Fitting a minibinder to a bacterial cupin

A tyrosine, able both to stack and to hydrogen bond, sits among the greasy strands of our target, a bacterial cupin type-2 domain-containing protein. Our binder is a 94-residue miniprotein with a short opening strand and two helices. All structures and binding changes here come from a computer model of the interface, with nothing measured.

Target: MNKEAVDQLFKAGEPNPYGEFFTGQTFLTNLTDTPDGSAGIGVVTFEPGARNNWHIHHDGYQILLVTGGLGWYQEAGQPAQALKKGDVAVTHDGVKHWHGAQADSWFEHIAITAGTPEWLEAVSDAEYTQL

Starting binder: MVISFSDDDDEDGNIELLLRILEIIERQGDRFMDRVSEDVEELIAEGKISKRRARARMKYQKKKIKRIFQKAKEKVQEQIEEERRRRRRRRRRR

Co-folded model of the target and the binder:
Amino acid sequence: MNKEAVDQLFKAGEPNPYGEFFTGQTFLTNLTDTPDGSAGIGVVTFEPGARNNWHIHHDGYQILLVTGGLGWYQEAGQPAQALKKGDVAVTHDGVKHWHGAQADSWFEHIAITAGTPEWLEAVSDAEYTQL
Amino acid sequence: MVISFSDDDDEDGNIELLLRILEIIERQGDRFMDRVSEDVEELIAEGKISKRRARARMKYQKKKIKRIFQKAKEKVQEQIEEERRRRRRRRRRR
Repeated sequence: MNKEAVDQLFKAGEPNPYGEFFTGQTFLTNLTDTPDGSAGIGVVTFEPGARNNWHIHHDGYQILLVTGGLGWYQEAGQPAQALKKGDVAVTHDGVKHWHGAQADSWFEHIAITAGTPEWLEAVSDAEYTQL
Repeated sequence: MVISFSDDDDEDGNIELLLRILEIIERQGDRFMDRVSEDVEELIAEGKISKRRARARMKYQKKKIKRIFQKAKEKVQEQIEEERRRRRRRRRRR
């Protein structure tokens, strides 16, 4: 049973079709009709504790526009940064990173994505709980 | 890189955030348009496409990008109107 997302601006979408690269339950709403991986805009909703794997965008970037809840954003080799409504996270070409909800919060963001993703290892519970 | 813009918390803050998101979406649409031009020019320089085919490809891809970004803006605008309706209801409940 899912609880209503706290402080979200959008209704949660369908279960994320890329969920194999995520830990926990996430939802995706496409804001465009036709993203085939070259460019796209969507809304992603994360249940508490849910997060994507480490990944890299090649020949591209990703812009996260936080619209609700509390999240984490981390680039490899750097401490994780908390995200809150109104924050903007920008991941540049070639930068290994992950993002997702904080343990006690839903998290919602718009993503503007360009380039080709390379999905890497999951963020383990051991790594995540040290945040 | 994380940039914090937040200071707002209510219906007015939600509307301001959504308006700022529209602005960002528009700017990214322009950047995607520029990227199409750059990619097509690279294909021409590498001899992989004729100038005639390059023109057709550029026109098609830019039209696709305009449609994608216009649809996203429309969805955000719908949410702005929903937030404005919520604000009007709260102001009239006195």

Each step makes substitutions in the running best, which is initially the starting binder.

Binder Lys71 and Gln79 lie in the second helix, with no known partners because the starting design cannot be placed reliably. What's the verdict on K71R with Q79M?

Result: Unfavourable, with weaker predicted binding, so both are dropped. The placement stays uncertain, leaving no contacts to explain why.

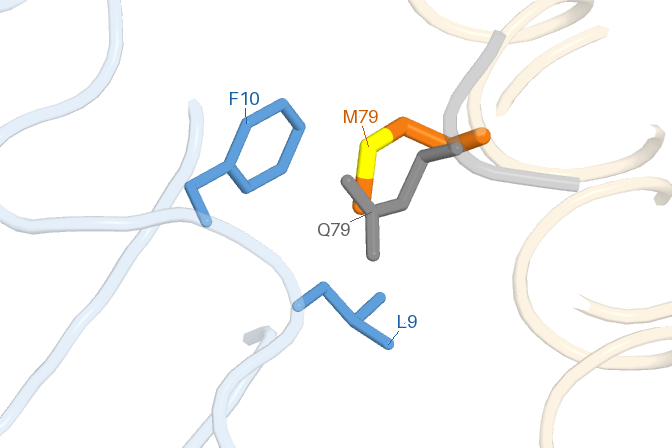
Q79M near target Leu9 and Phe10, with the old side chain gray, the new one orange and target residues blue. Here and below, any dashes link polar atoms that lie close in one sampled model; only those that persist from model to model count as bonds in the text.

Binder Met1 begins the strand and Ser6 lies in the following loop, likewise without known partners. Is binding increased, decreased or unchanged by M1Q with S6F?

Result: Increased, the model predicts, and both are kept. The binder now settles, with Gln1 hydrogen bonding backbone to backbone with target Val90, and Phe6 grazing target Lys85 and Gly86. Strand pairing may be what anchors it, though neither substitution can be credited alone.

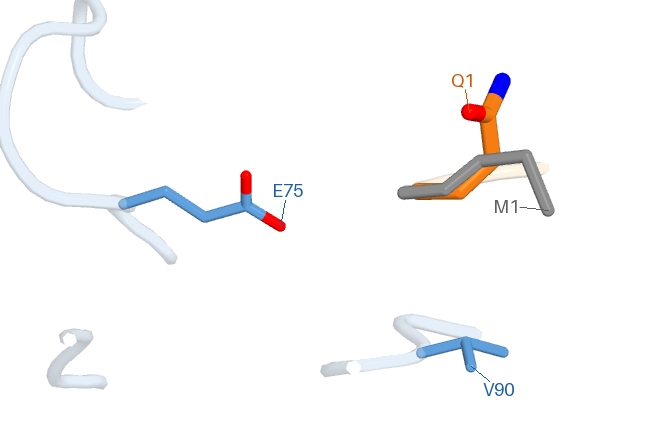
M1Q near target Glu75 and Val90.

Along that strand, binder Ile3 pairs its backbone with target Val88, and Ser4 hydrogen bonds to target Asp87. Would you say I3V with S4R tends to improve or spoil binding?

Result: It tends to improve predicted binding, and both carry forward. Val3 keeps the pairing. Arg4 forms a salt bridge with target Asp87 and hydrogen bonds to the Lys85 backbone, despite the like charge of nearby Lys84. Binder Phe5 gains target Leu65 and Asp87, while Phe6 bonds to the Gly86 backbone. The charge match plausibly helps secure the whole segment.

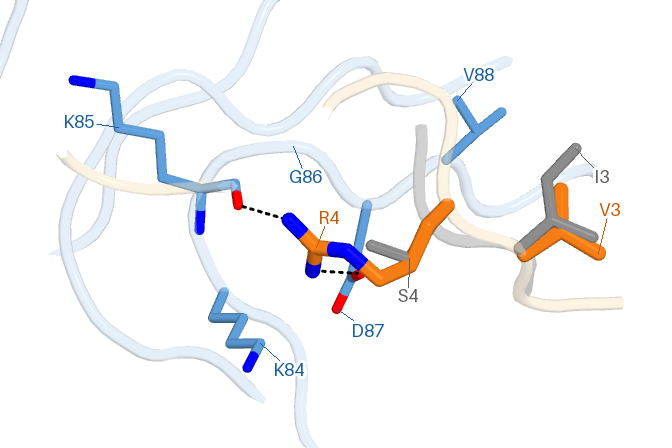
S4R and I3V with target Lys84, Lys85, Gly86, Asp87 and Val88.

Binder Val3 pairs with target Val88, while Gln79 rests against target Phe10 and hydrogen bonds to the Leu9 backbone. Does V3F with Q79I improve on the running best?

Result: No, predicted binding declines sharply, and both are discarded. The model can no longer place the binder. A ring may crowd the strand, and isoleucine's side chain cannot make glutamine's hydrogen bond.

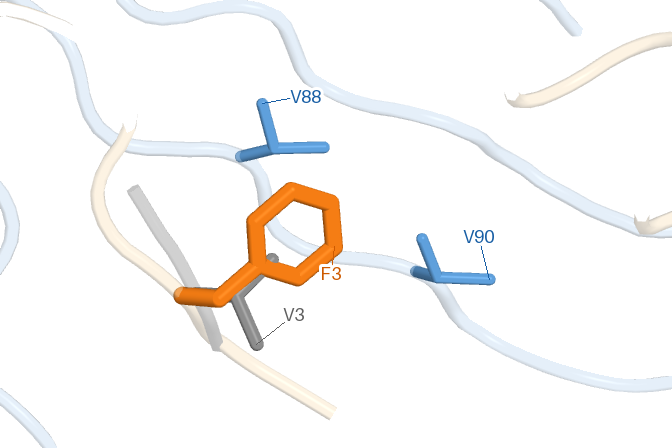
V3F with target Val88 and Val90.

In the binder's first helix, Ile25 only brushes target Ile41 and Ile112. How does I25N compare with the running best?

Result: It is predicted to underperform badly, with no dependable pose, so Ile25 stays. Such light contacts hardly explain the loss. Asparagine may be costly in greasy surroundings, or may unsettle the helix.

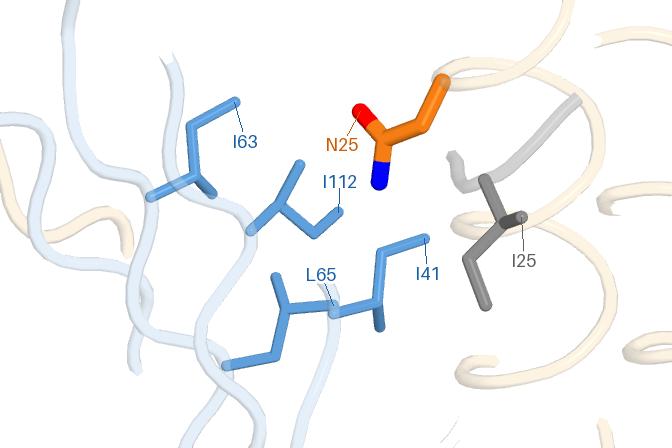
I25N overlaid on the earlier design's pose, with target Ile41, Ile63, Leu65 and Ile112.

In the second helix, binder Lys64 leans on target Thr34, and Arg86 skims target Leu9. Imagine a version differing only by K64I and R86E: how would its affinity compare?

Result: Much lower predicted affinity, and the pair is rejected. The docking becomes unreliable. Both substitutions remove positive charge, which might matter against a target with acidic loops.

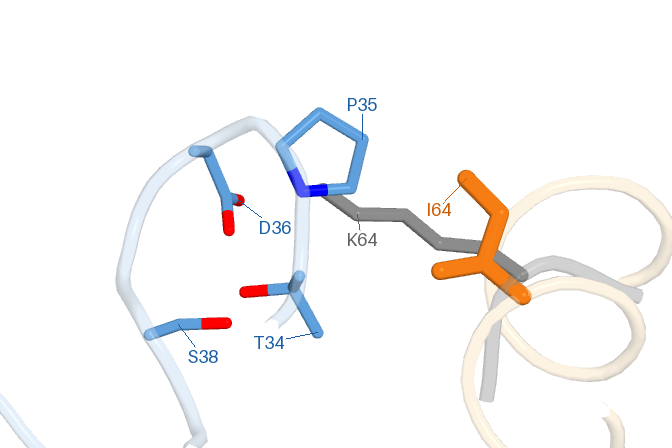
K64I with target Thr34, Pro35, Asp36 and Ser38.

Binder Leu18, in the first helix, lies against target Leu9 and Phe10. Ala72, in the second, nestles against target Leu31 and Ile41, with a backbone hydrogen bond to Leu31. What's the verdict on L18I with A72Y?

Result: Very unfavourable in the model, and neither is kept. No clear pose survives. Tyrosine probably cannot fit where alanine approaches so closely, although the altered branching at position 18 could also hurt.

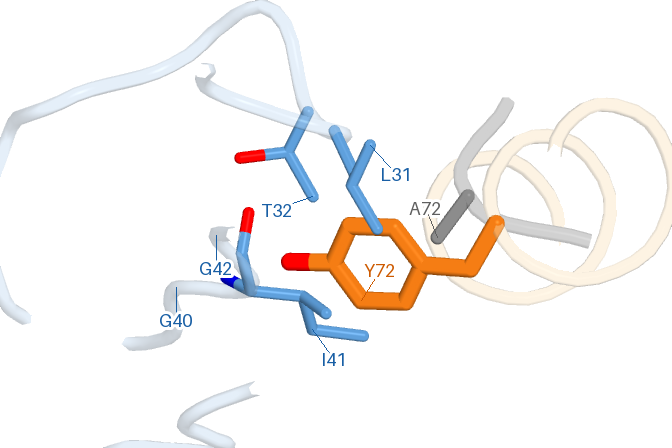
A72Y overlaid on the earlier design's pose, with target Leu31, Thr32, Gly40, Ile41 and Gly42.

Binder Arg35, in the first helix, just reaches target Asp59 and Gly60, while Lys75, in the second, rests on target Leu31. Do R35Q and K75Q increase binding, decrease it or leave it unchanged?

Result: Predicted binding is decreased, so both are dropped. Gln75 retains target Leu31, but Gln35 has no lasting partner, and binder Arg4 and Phe5 lose some packing. Lost attraction to target Asp59 may contribute.

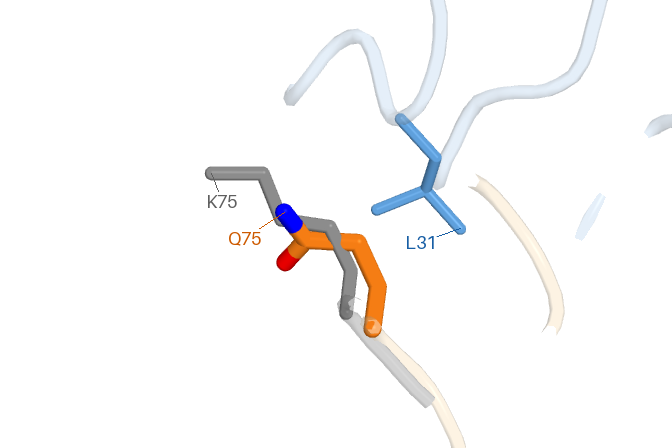
K75Q with target Leu31.

The binder's loop residue Glu11 has no steady partner, and Val76, in the second helix, lightly touches target Leu31. Would E11D with V76T tend to improve or spoil binding?

Result: It spoils predicted binding severely, and the running best stands. The pose dissolves, which these sparse contacts do not explain. A hydroxyl at position 76 may be unwelcome near the target's leucine.

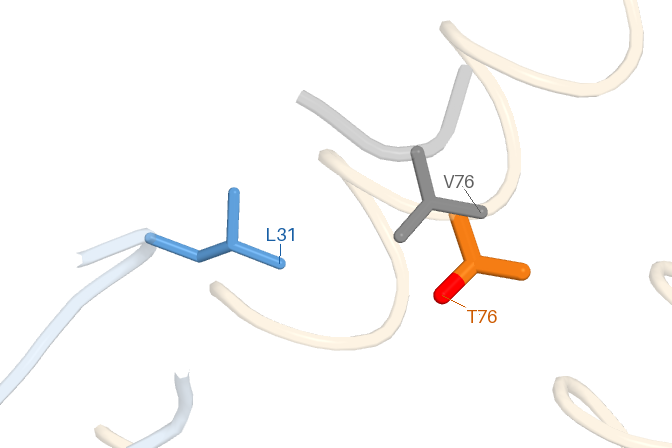
V76T with target Leu31.

The binder's loop residue Phe5 covers target Leu65, Gly86, Asp87 and Val88 and bonds to the Gly86 backbone, while Lys64 meets target Thr34. Does F5L with K64E improve binding?

Result: No, computed binding falls steeply, and the pair is discarded along with its uncertain pose. Leucine offers less surface, and glutamate may repel target Asp36. Lys64 has now been replaced in two large losses, which is suggestive without isolating it.

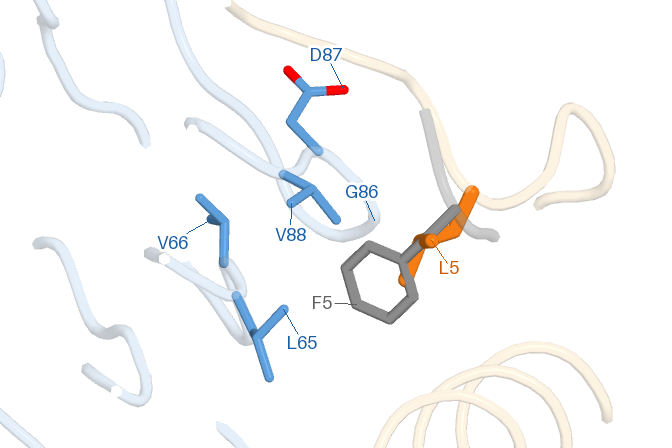
F5L with target Leu65, Val66, Gly86, Asp87 and Val88.

The binder's loop residue Asp9 grazes target Lys85. Asn14, in the first helix, hydrogen bonds to that lysine and touches target Leu9. How would you rate D9N with N14T against the running best?

Result: It is expected to underperform by far, so neither stays. The binder loses its defined position. Removing a negative charge and changing a hydrogen-bonding partner may both loosen its hold on target Lys85.

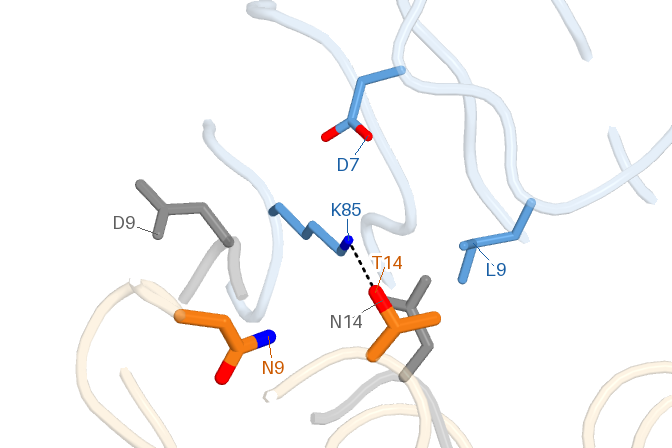
N14T and D9N with target Asp7, Leu9 and Lys85.

Binder Ile68, in the second helix, sits against target Thr32 and Thr34. Imagine changing only I68T: how would affinity compare?

Result: Higher predicted affinity, and Thr68 is adopted. It keeps target Thr32 and gives up Thr34, while neighbouring binder Phe69 gains target Ala39. A smaller, more polar residue probably suits this polar loop and lets the helix settle.

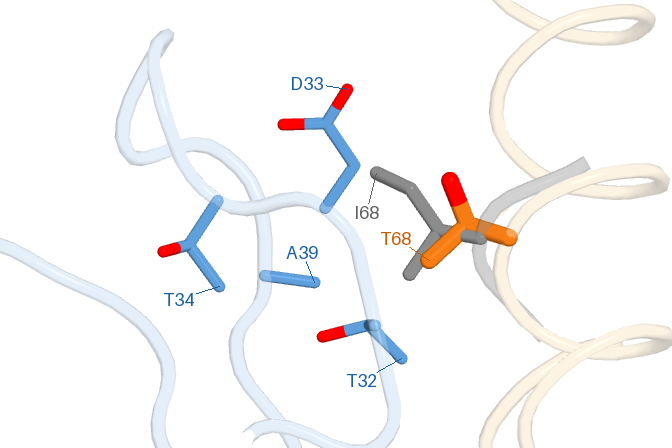
I68T with target Thr32, Asp33, Thr34 and Ala39.

Binder Phe5 now contacts target Gly86, Asp87 and Val88, and Asn14 still meets target Leu9 and Lys85. What's the verdict on F5L with N14D?

Result: Favourable, as predicted binding improves, and both are kept. Asp14 makes a salt bridge with target Lys85, despite nearby target Asp7. Leu5 retains target Val88 and the Gly86 backbone bond. Binder Leu17 gains target Gly86, although Phe6 loses its bond there and Glu83 leaves target Leu9. The salt bridge is the likeliest benefit. Leucine is evidently tolerated here, which casts more suspicion on K64E for the earlier loss.

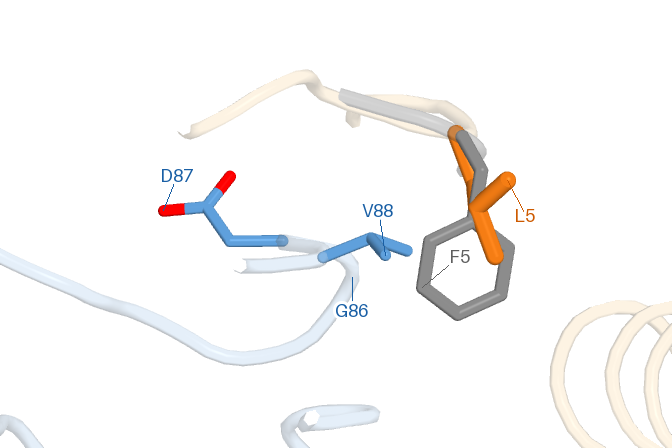
F5L with target Gly86, Asp87 and Val88.

Binder Leu22, in the first helix, makes no sustained target contact. Does L22I increase binding, decrease it or leave it unchanged?

Result: Essentially unchanged in the model, so Leu22 remains. Isoleucine also stays clear of the target, which probably explains the tie, although binder Gln28 picks up target Tyr61.

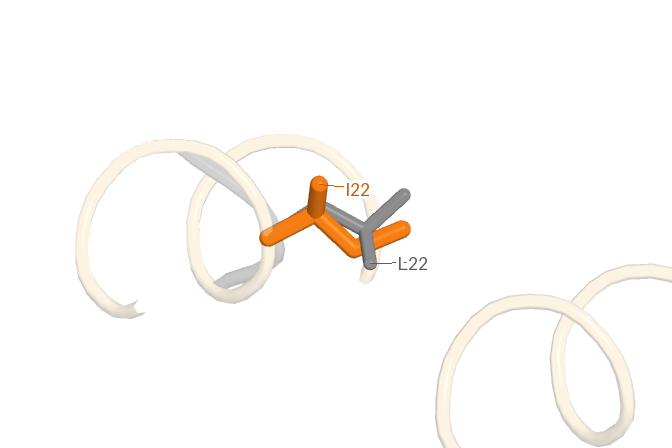
L22I, with no target residue close enough to draw.

Binder Val76 now has no steady target partner either. Would V76I tend to improve or spoil binding?

Result: It seems to do neither in the prediction, and Val76 stays. Isoleucine reaches target Phe10, but an added contact evidently need not bring a gain.

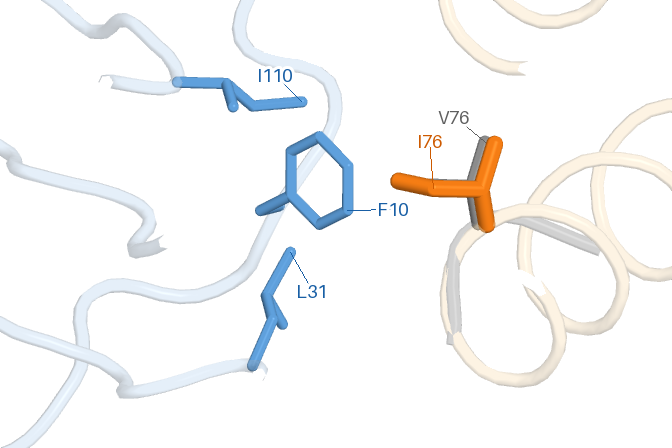
V76I with target Phe10, Leu31 and Ile110.

In the first helix, binder Leu17 touches target Lys85 and Gly86, while Phe32 spreads over target Ser38, Ala39, Tyr61 and Ala114. Does L17Y with F32D improve binding?

Result: Yes, predicted binding improves, and both are kept. Tyr17 retains leucine's partners, adds target Val66, and hydrogen bonds to the backbones of Val66 and Asp87. Asp32 covers less surface but hydrogen bonds to target Tyr61. Binder Gln28 shifts from target Ile112 to Tyr61, Phe69 takes up Ile112, and Arg31 leaves Tyr61. The new hydrogen bonds probably outweigh the lost packing, though we cannot divide the credit.

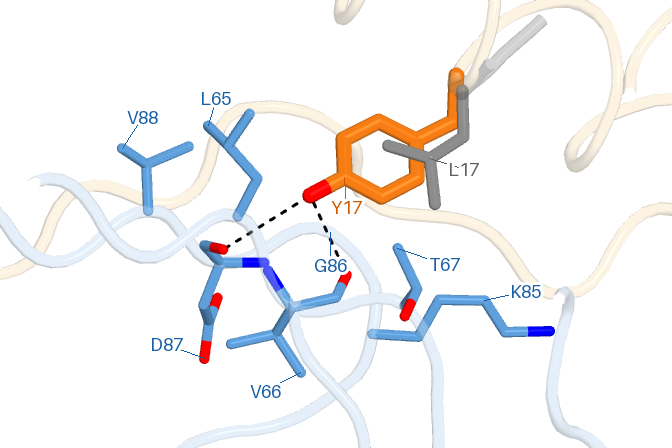
L17Y with target Leu65, Val66, Thr67, Lys85, Gly86, Asp87 and Val88.

That design is the overall best, with a confidently modelled interface and far better predicted binding than the start. It carries M1Q, I3V, S4R, F5L, S6F, N14D, L17Y, F32D and I68T.

Final binder: QVVRLFDDDDEDGDIEYLLRILEIIERQGDRDMDRVSEDVEELIAEGKISKRRARARMKYQKKKIKRTFQKAKEKVQEQIEEERRRRRRRRRRR

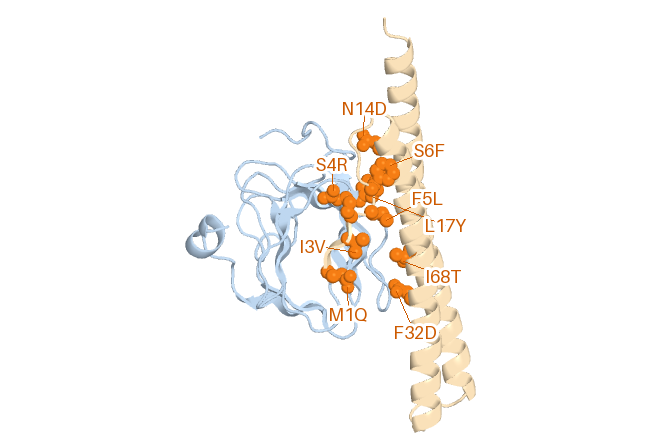
The final complex, with the target pale blue, the binder pale orange and side chains that differ from the start as orange spheres.

So what does this target want? The predictions favour a binder strand whose backbone pairs with target Gly86, Val88 and Val90, with compact hydrophobic side chains at binder positions 2 and 3. They favour matched charges, binder Arg4 facing target Asp87 and Asp14 facing Lys85, and a tyrosine at binder position 17 to reach the target's backbone.

On the helices, the model prefers greasy binder residues at 18, 21, 24, 25 and 69, over the patch formed by target Leu9, Phe10, Ile41, Leu65, Ile110 and Ile112. Polar residues suit the rim: binder Gln28 and Asp32 at target Tyr61, Lys64 at the Asp36 backbone, Thr68 at Thr32, and Gln79 at the Leu9 backbone.

The clearest predicted hazard is asparagine at binder position 25. More tentatively, since these substitutions came in pairs, the predictions argue against rings at binder positions 3 and 72, threonine at 14 or 76, hydrophobic replacements for Gln79, and removing positive charges such as Lys64.